# Minibinder substitutions against a thioesterase domain-containing protein

Target, a thioesterase domain-containing protein: MLAGNGFSHTLGIVYDEVSPDKVVAHLDVRPELCQPMGIVHGGIYTSLVEDVASLAAWWWLGGRGLAVGSSNSTDFLRPVTEGRLTATATPLHRGRTQQIWVVDIVREDGKQAAQGKLRVTNLPIDTPSDE

Starting binder, 65 residues: SSPMEQFQAVFRRVYRYYKAGQRDKLKQYLKDNADAILDLADKLPPIAPGPAKLLRAMVELAKRQ

A model of the two together, with the target as the first chain:
């Protein structure tokens, strides 16, 4: 009964640290995550960036608003065929209306597999009202 | 009190522990209240999935530690 965990759980994302200033997660590579040539699909990195950074953005925003991802830019730097990927989200900017998070994704050998930025828009919790 | 208001109350308490550097108390709070927090996560609006995901992630991490 964990309806809200669908996509993250399906990918196999496991959180190792969750705080308003840093989120760390890992993902163990398996064949289902790979493109036909046996290399982890670029969409997996983009999904990992989105997932980890949006969780961090929600934590930092803390119920003061709705954190909505508005742009995801992910660079794919090294091919990966197996092992554990570790994603670390850290803030670049956190303001009233926007947040920007950088996510570094590294292989077990410490070399960078991908790096992404997620721009997040902070929206009001309530619909604007005509008071 | 609405589920979103309940989320804000839980989050405010979590944040106070975090700001004070009281990591052991934060972990214990999450463990002691895990069932209630997960029930709340199930009630949060699906159109804004971030709050429920955050609550679940925090509880699951606390239980592993």
């Amino acid at each position: 009964m964990l309806a809200g965990n669908g996509f993250s759980h399906t990918l196999g994302i496991v959180y190792d640290e969750v705080s308003p200033d840093k989120v760390v997660a890992h993902l163990d590579v398996r064949p289902e995550l790979c493109q036909p040539m046996g290399i982890v699909h670029g969409g997996i990195y983009t999904s990992l960036v989105e997932d980890v950074a949006s969780l961090a953005a929600w934590w930092w925003l803390g119920g003061r608003g709705l954190a909505v991802g508005s742009s995801n830019s992910t660079d794919f730097l090294r091919p990966v065929t197996e092992g554990r990927l570790t994603a670390t989200a850290t803030p670049l900017h956190r303001g009233r209306t926007q947040q920007i998070w950088v996510v570094d994704i590294v292989r077990e050998d410490g070399k960078q597999a991908a790096q992404g930025k997620l721009r997040v828009t902070n929206l009001p919790i309530d619909t604007p009202s005509d008071e | 009190s609405s589920p979103m208001e309940q989320f804000q109350a839980v989050f405010r308490r979590v944040y106070r522990y975090y700001k004070a550097g009281q990591r052991d108390k934060l972990k214990q709070y999450l463990k002691d209240n895990a069932d209630a927090i997960l029930d709340l996560a199930d009630k949060l609006p699906p159109i804004a999935p971030g709050p429920a995901k955050l609550l679940r992630a925090m509880v699951e991490l606390a239980k592993r530690q």

The binder meets the target through helices 1 and 3. The site includes a hydrophobic helical patch (target L55, W58 and W59), the acidic D51 beside it, a strand running from V14 to S19, and loops carrying P20, D21, G62 and G63. All structures and effects on binding described here are computational predictions, not measurements.

Each design is made from the best design so far. Residues belong to the binder unless marked as the target's.

## Q8N

Q8, in helix 1, hydrogen-bonds to the backbone of target G63. Shortening it to asparagine is predicted to be harmless, but brings no gain and is not kept. N8 only grazes target G63, while R64 gains a salt bridge with target D16. The original hydrogen bond seems either dispensable or compensated.

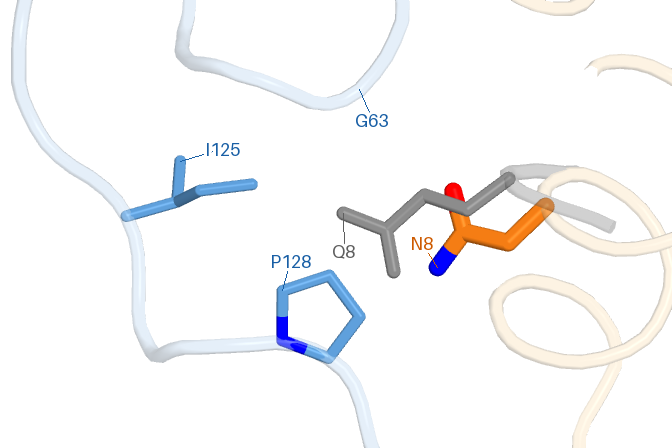
Q8N near target G63, I125 and P128, with the old side chain in gray, the new one in orange and target residues in blue. Here and below, any dashes link polar atoms that lie close in one sampled model; the description keeps to bonds found in a majority of the models.

## G50Y and L61R

In helix 3, G50 hardly reaches target W58, and L61 lies against target D16, E17 and V18. The pair ranks worse than the start. Y50 spreads over target D51, S54, L55 and W58, while R61 trades its packing for a hydrogen bond to the backbone of target V18. Losing nonpolar cover on the strand may outweigh the new contacts, though neither substitution is tested alone.

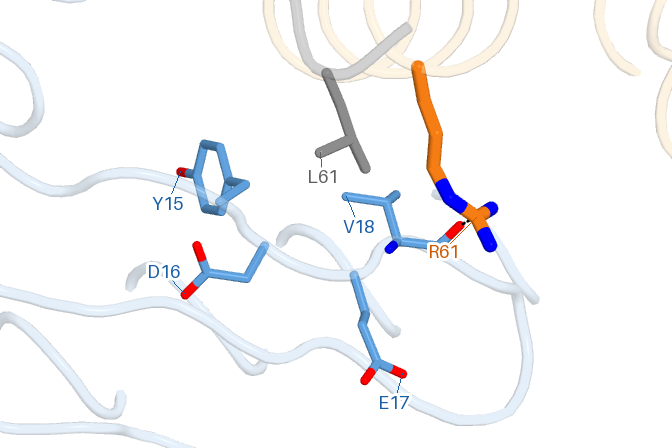
L61R beside target Y15, D16, E17 and V18.

## L54D and M58R

L54 sits on target L55, W58 and W59, and M58, a turn further along helix 3, brushes target V18 and W59. This design is far less likely to bind, by the model. No reliable placement on the target emerges. The likely cause is that charged groups shed water at a high cost when they face a hydrophobic patch.

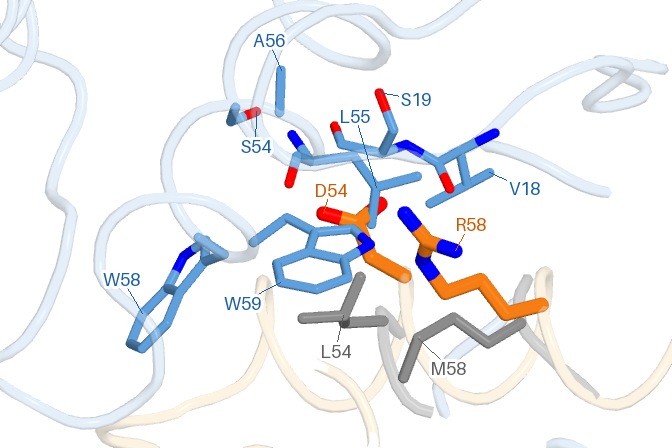
L54D and M58R laid onto the earlier design's pose, near target V18, L55, W58 and W59.

## Y15N

The binder's Y15 rests against target W59 from helix 1. With asparagine the design ranks about the same, and the start remains the best design so far. N15 hydrogen-bonds to that tryptophan and M58 now packs against it too, which may make up for the missing ring.

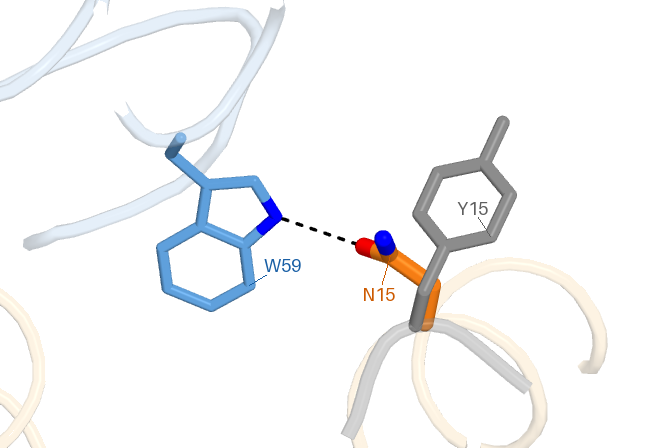
Y15N beside target W59.

## R56Y

R56, in helix 3, makes only glancing contact with target N5. Tyrosine is expected neither to help nor to hurt, and is not kept. Y56 leans on target L2, and F7 reaches target G63. Added packing near the target's N-terminus seems to be worth little here.

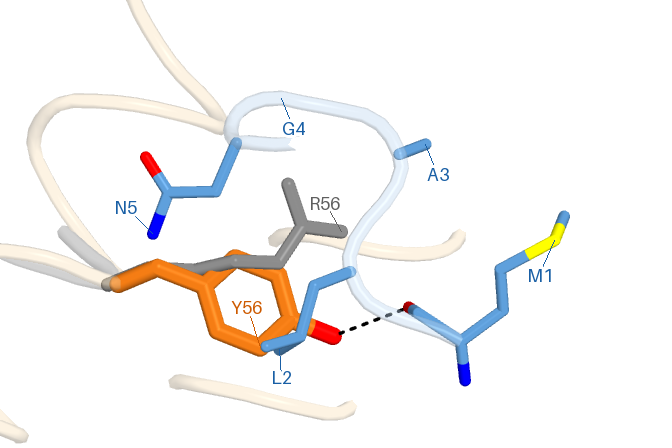
R56Y near target M1 through N5.

## P51I and L54F

P51 touches target W58, next to the seat of L54 on target L55, W58 and W59. Enlarging both is predicted to destabilize the complex. I51 adds target L66, and K53 and R56 gain hydrogen bonds, but F54 loses target W58. The bulkier pair may fit the patch poorly despite being hydrophobic.

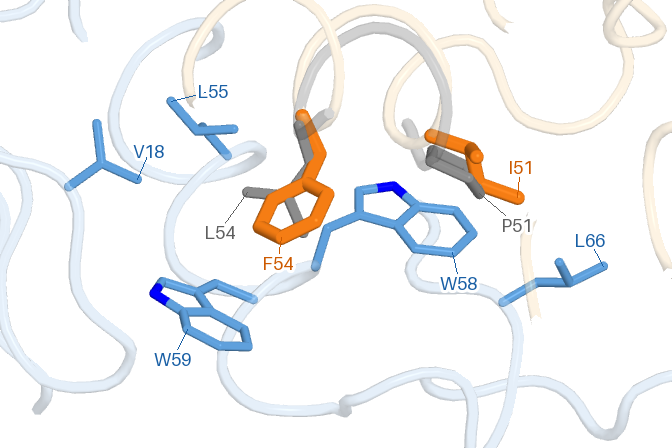
P51I and L54F with target L55, W58, W59 and L66.

## F11M

F11, in helix 1, packs against target W59 and G62. Methionine is predicted to stabilize the complex greatly, and this becomes the best design so far. M11 keeps the same partners, but its neighbors adjust: F7 meets target G63, M58 meets target W59, and Y18 shifts its packing from target W59 to D21. A flexible chain probably lets both helices settle better than a rigid ring allows.

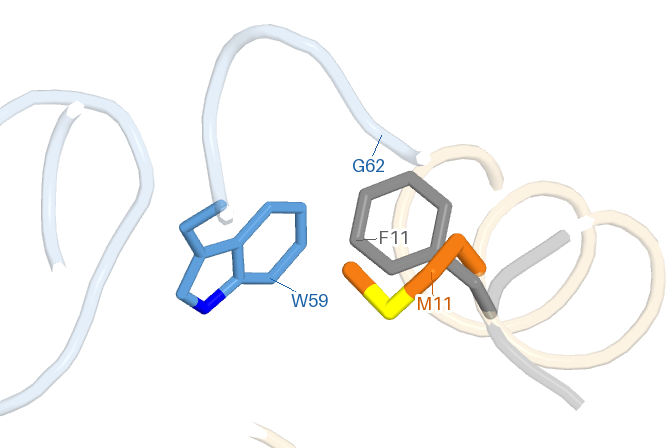
F11M against target W59 and G62.

## R64K

R64, at the end of helix 3, hydrogen-bonds to the backbone of target Y15. The lysine version ranks level with the F11M design, so arginine stays. K64 only skims target Y15, suggesting that this hydrogen bond matters little, at least while a positive charge remains.

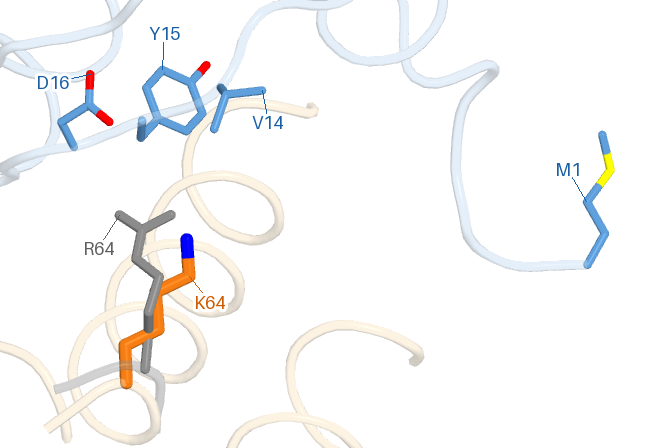
R64K near target M1, V14, Y15 and D16.

## M4L and R64F

M4, early in helix 1, lies on target I125, and R64 bonds to the backbone of target Y15. Together the substitutions are predicted to be harmful. L4 scarcely reaches target I125, and F64 merely brushes target M1. Loosening both ends of the interface may explain the result, but the share of each is unknown.

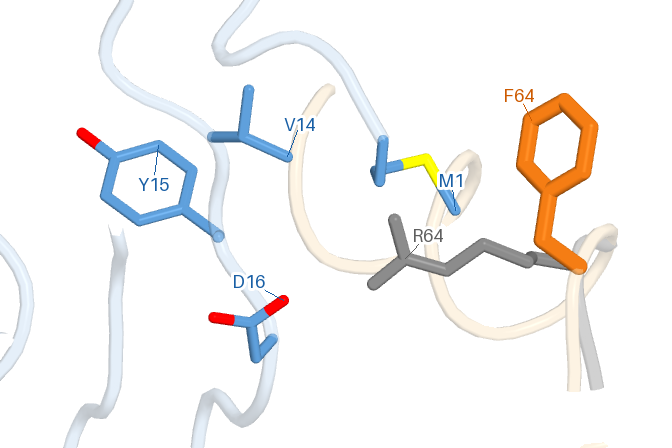
R64F near target M1, V14, Y15 and D16.

## V14S

The binder's V14 contacts target W59 from helix 1. Serine makes the design more likely to bind, by the model, and is carried forward with F11M. S14 still sits against the tryptophan and nothing changes elsewhere, so the contacts do not explain the gain.

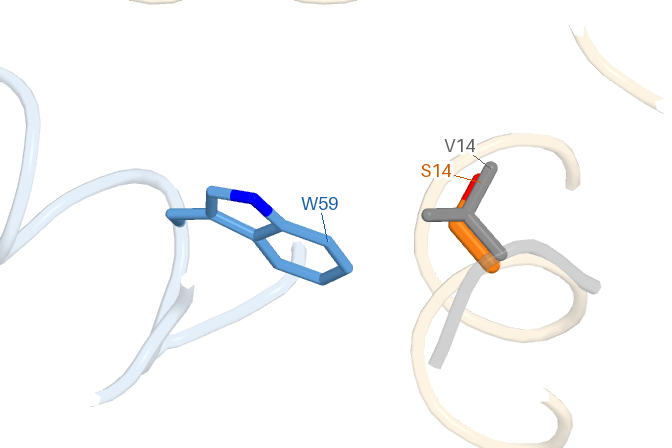
V14S beside target W59.

## A57L and R64L

A57, in helix 3, packs against target Y15, whose backbone accepts a hydrogen bond from R64. The double leucine design ranks worse. L57 reaches target L2, Y15 and L55, and L64 lies on target M1 and L2, but L61 loses target Y15, D16 and E17. Extra bulk at 57 may prop the helix off the strand, although the loss of arginine could also contribute.

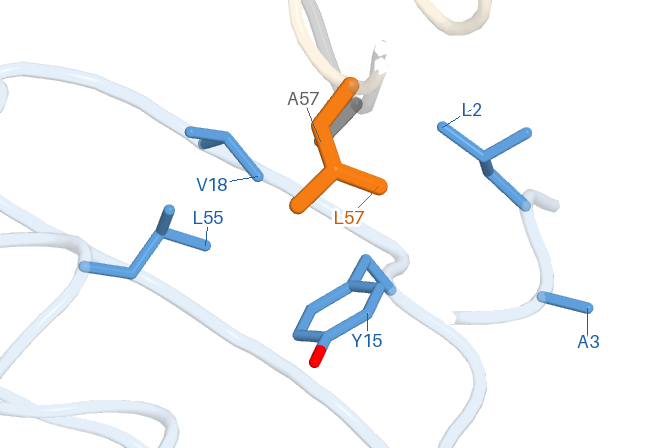
A57L among target L2, Y15, V18 and L55.

## Y18N

Y18, in helix 1, covers target S19, P20 and D21 and hydrogen-bonds to the aspartate. Asparagine is expected to hurt. N18 retains only target P20, and the binder's Y15 loses its own contact with that proline. The short amide probably cannot match tyrosine's surface or reach.

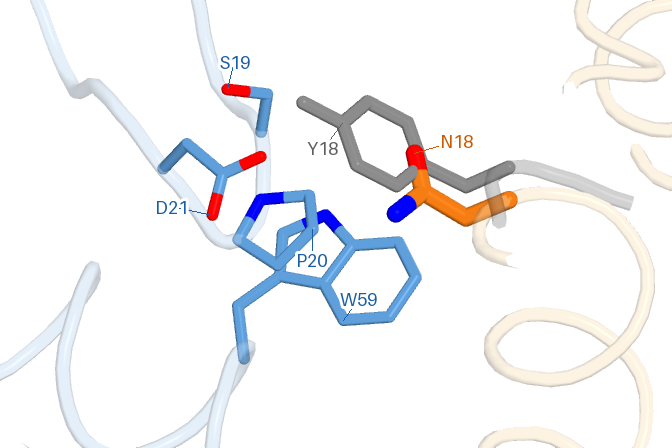
Y18N with target S19, P20, D21 and W59.

## P45A and L61V

P45, in helix 2, has no lasting contact with the target, whereas L61 spans target Y15 through V18. The pair is predicted to be helpful and joins F11M and V14S in the best design so far. A45 remains off the interface, V61 keeps all but target E17, and A57 gains target L55. Valine may let helix 3 sit closer, or alanine may favor the binder's own fold; this design cannot separate the two.

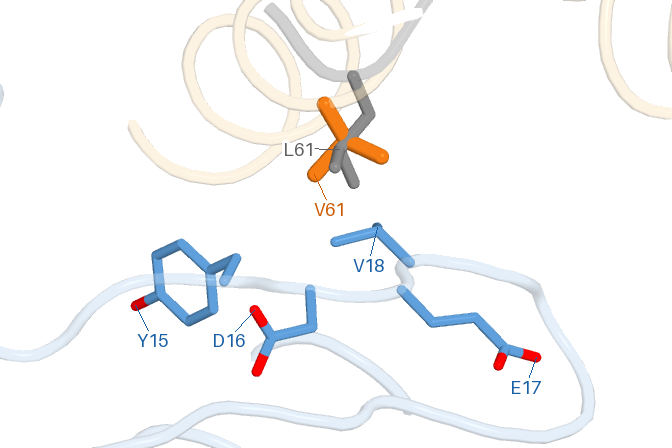
L61V against target Y15, D16, E17 and V18.

## M11Y

M11 lies against target W59 and G62. Tyrosine in its place is predicted to destabilize the complex. Y11 keeps those contacts and hydrogen-bonds to the backbone of target W59 and W60, yet L54 loses target W58. Both aromatic residues tried here trail methionine, which suggests that fit matters more than added hydrogen bonds.

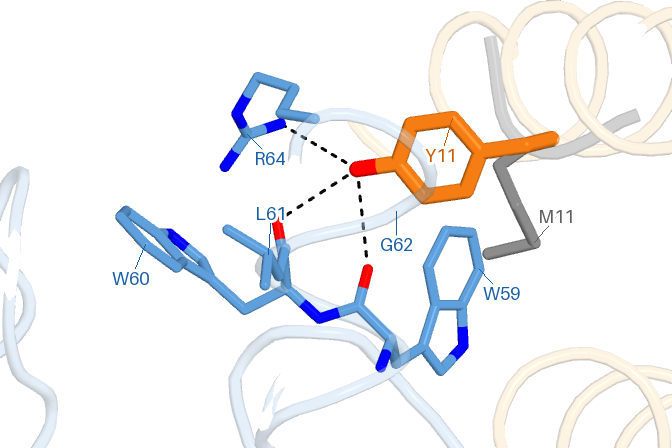
M11Y near target W59, W60 and G62.

## Y18R and K53H

Y18 covers target S19 through D21. K53, in helix 3, forms a salt bridge with target D51, hydrogen-bonds to target S8 and lies along target L55. Replacing both leaves the design less likely to bind, by the model. R18 forms a salt bridge with target D21 but gives up target S19. H53 hydrogen-bonds to target S8, Y15 and D51, without lysine's salt bridge. These polar gains may not repay the loss of the ring at 18, the charge at 53, or both.

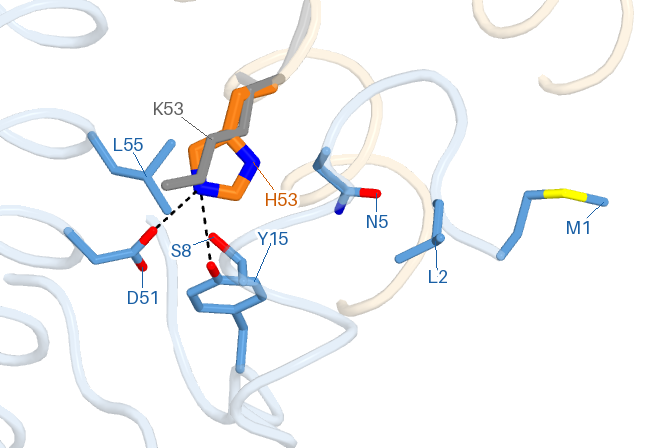
K53H among target N5, S8, Y15, D51 and L55.

## M58Y and R64F

M58 rests on target W59, and R64 bonds to the backbone of target Y15. This design ranks far worse. Y58 touches target V18 as well as W59, while F64 finds no steady partner. A ring at 58 may crowd the core of the interface, but R64F also appears in an earlier unfavorable pair and may share the blame.

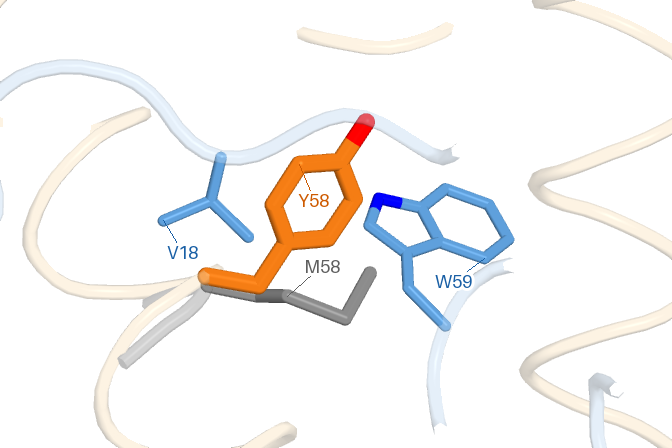
M58Y beside target V18 and W59.

## F7L and Y15R

In helix 1, F7 contacts target W58 and G63, and Y15 contacts target P20 and W59. The pair is predicted to be harmless, without improving on the best design so far. L7 keeps only target G63, and R15 keeps target W59 while approaching the like charge of the target's R64. Both binder positions appear fairly tolerant.

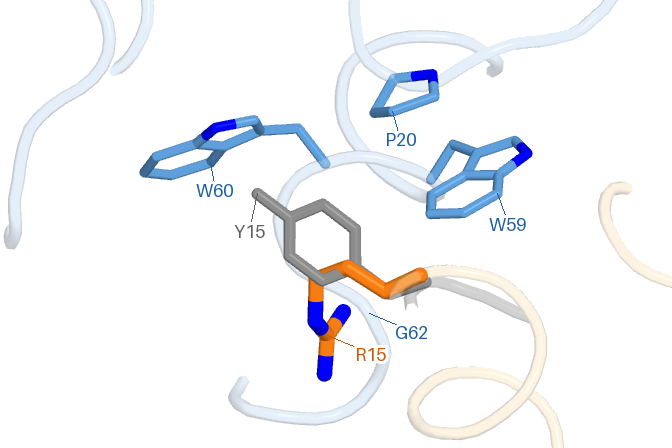
Y15R near target P20, W59, W60 and G62.

## G50V

G50 lies at the edge of contact with target W58. Valine leaves the ranking about unchanged and is not kept. V50 packs against target S54 and W58, but A57 loses target L55, so the gain and loss may cancel.

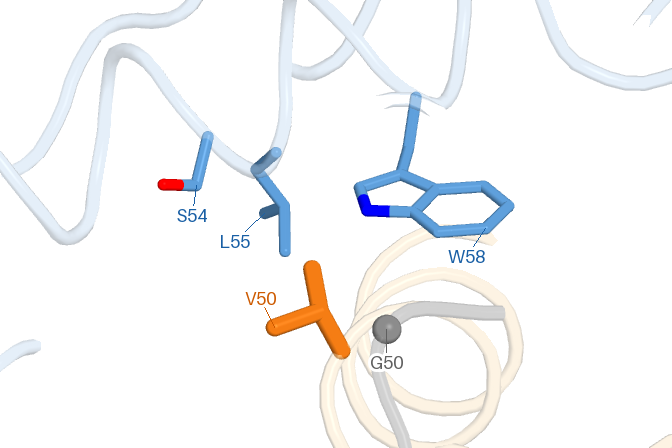
G50V beside target S54, L55 and W58.

## F7D and Y18F

F7 lies on target W58 and G63, and Y18 hydrogen-bonds to target D21 while covering its neighbors. The combination is expected to hurt. D7 hardly touches target G63, and P51 loses target W58. F18 preserves the packing on target S19, P20 and D21 but lacks the hydroxyl for the bond. Either that loss or a charge beside the hydrophobic patch could be responsible.

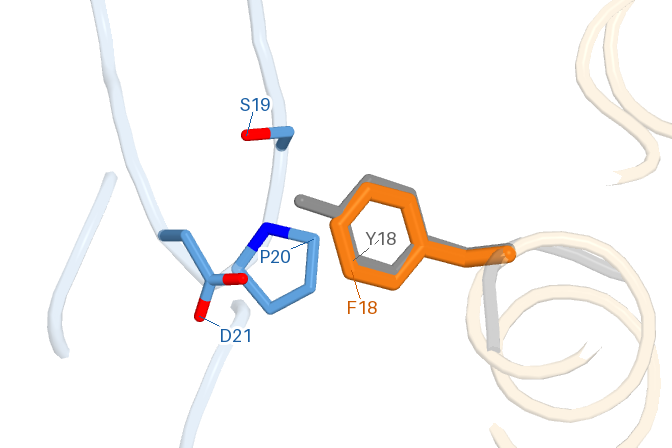
Y18F against target S19, P20 and D21.

## F11M, V14S, P45A and L61V together

Best design overall: SSPMEQFQAVMRRSYRYYKAGQRDKLKQYLKDNADAILDLADKLAPIAPGPAKLLRAMVEVAKRQ

It ranks far better than the start, and its interface is predicted with confidence. F11M provides the largest step.

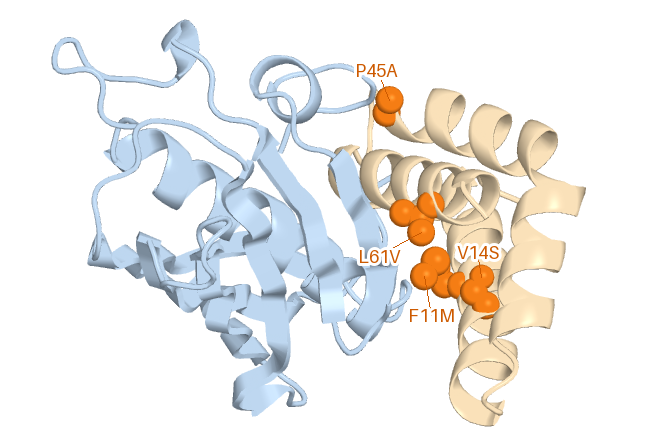
The whole complex, with the target in pale blue, the binder in pale orange and the side chains of M11, S14, A45 and V61 as orange spheres.

## What this target wants from a binder

The predictions favor a closely fitted, mostly nonpolar surface over target L55, W58 and W59, supplied by M11, P51, L54 and M58. The clearest preferences come from single substitutions: flexible methionine over an aromatic ring at 11, serine over valine at 14, and tyrosine over asparagine at 18, where it both packs and hydrogen-bonds to target D21.

Around this core, the favored design has lysine at 53 opposite target D51, small alanine at 57, and compact valine at 61 along the strand, though the evidence for these comes from paired substitutions. Arginine and lysine serve about equally at 64. Positions 7, 8, 15, 50 and 56 each accept some change without predicted gain.

The predictions disfavor pairs that put charge or aromatic bulk at 54 or 58, charge at 7 or 61, or a hydrophobic residue at 64. They also argue against enlarging side chains simply to add contacts, since new contacts on this surface often come at the expense of existing packing.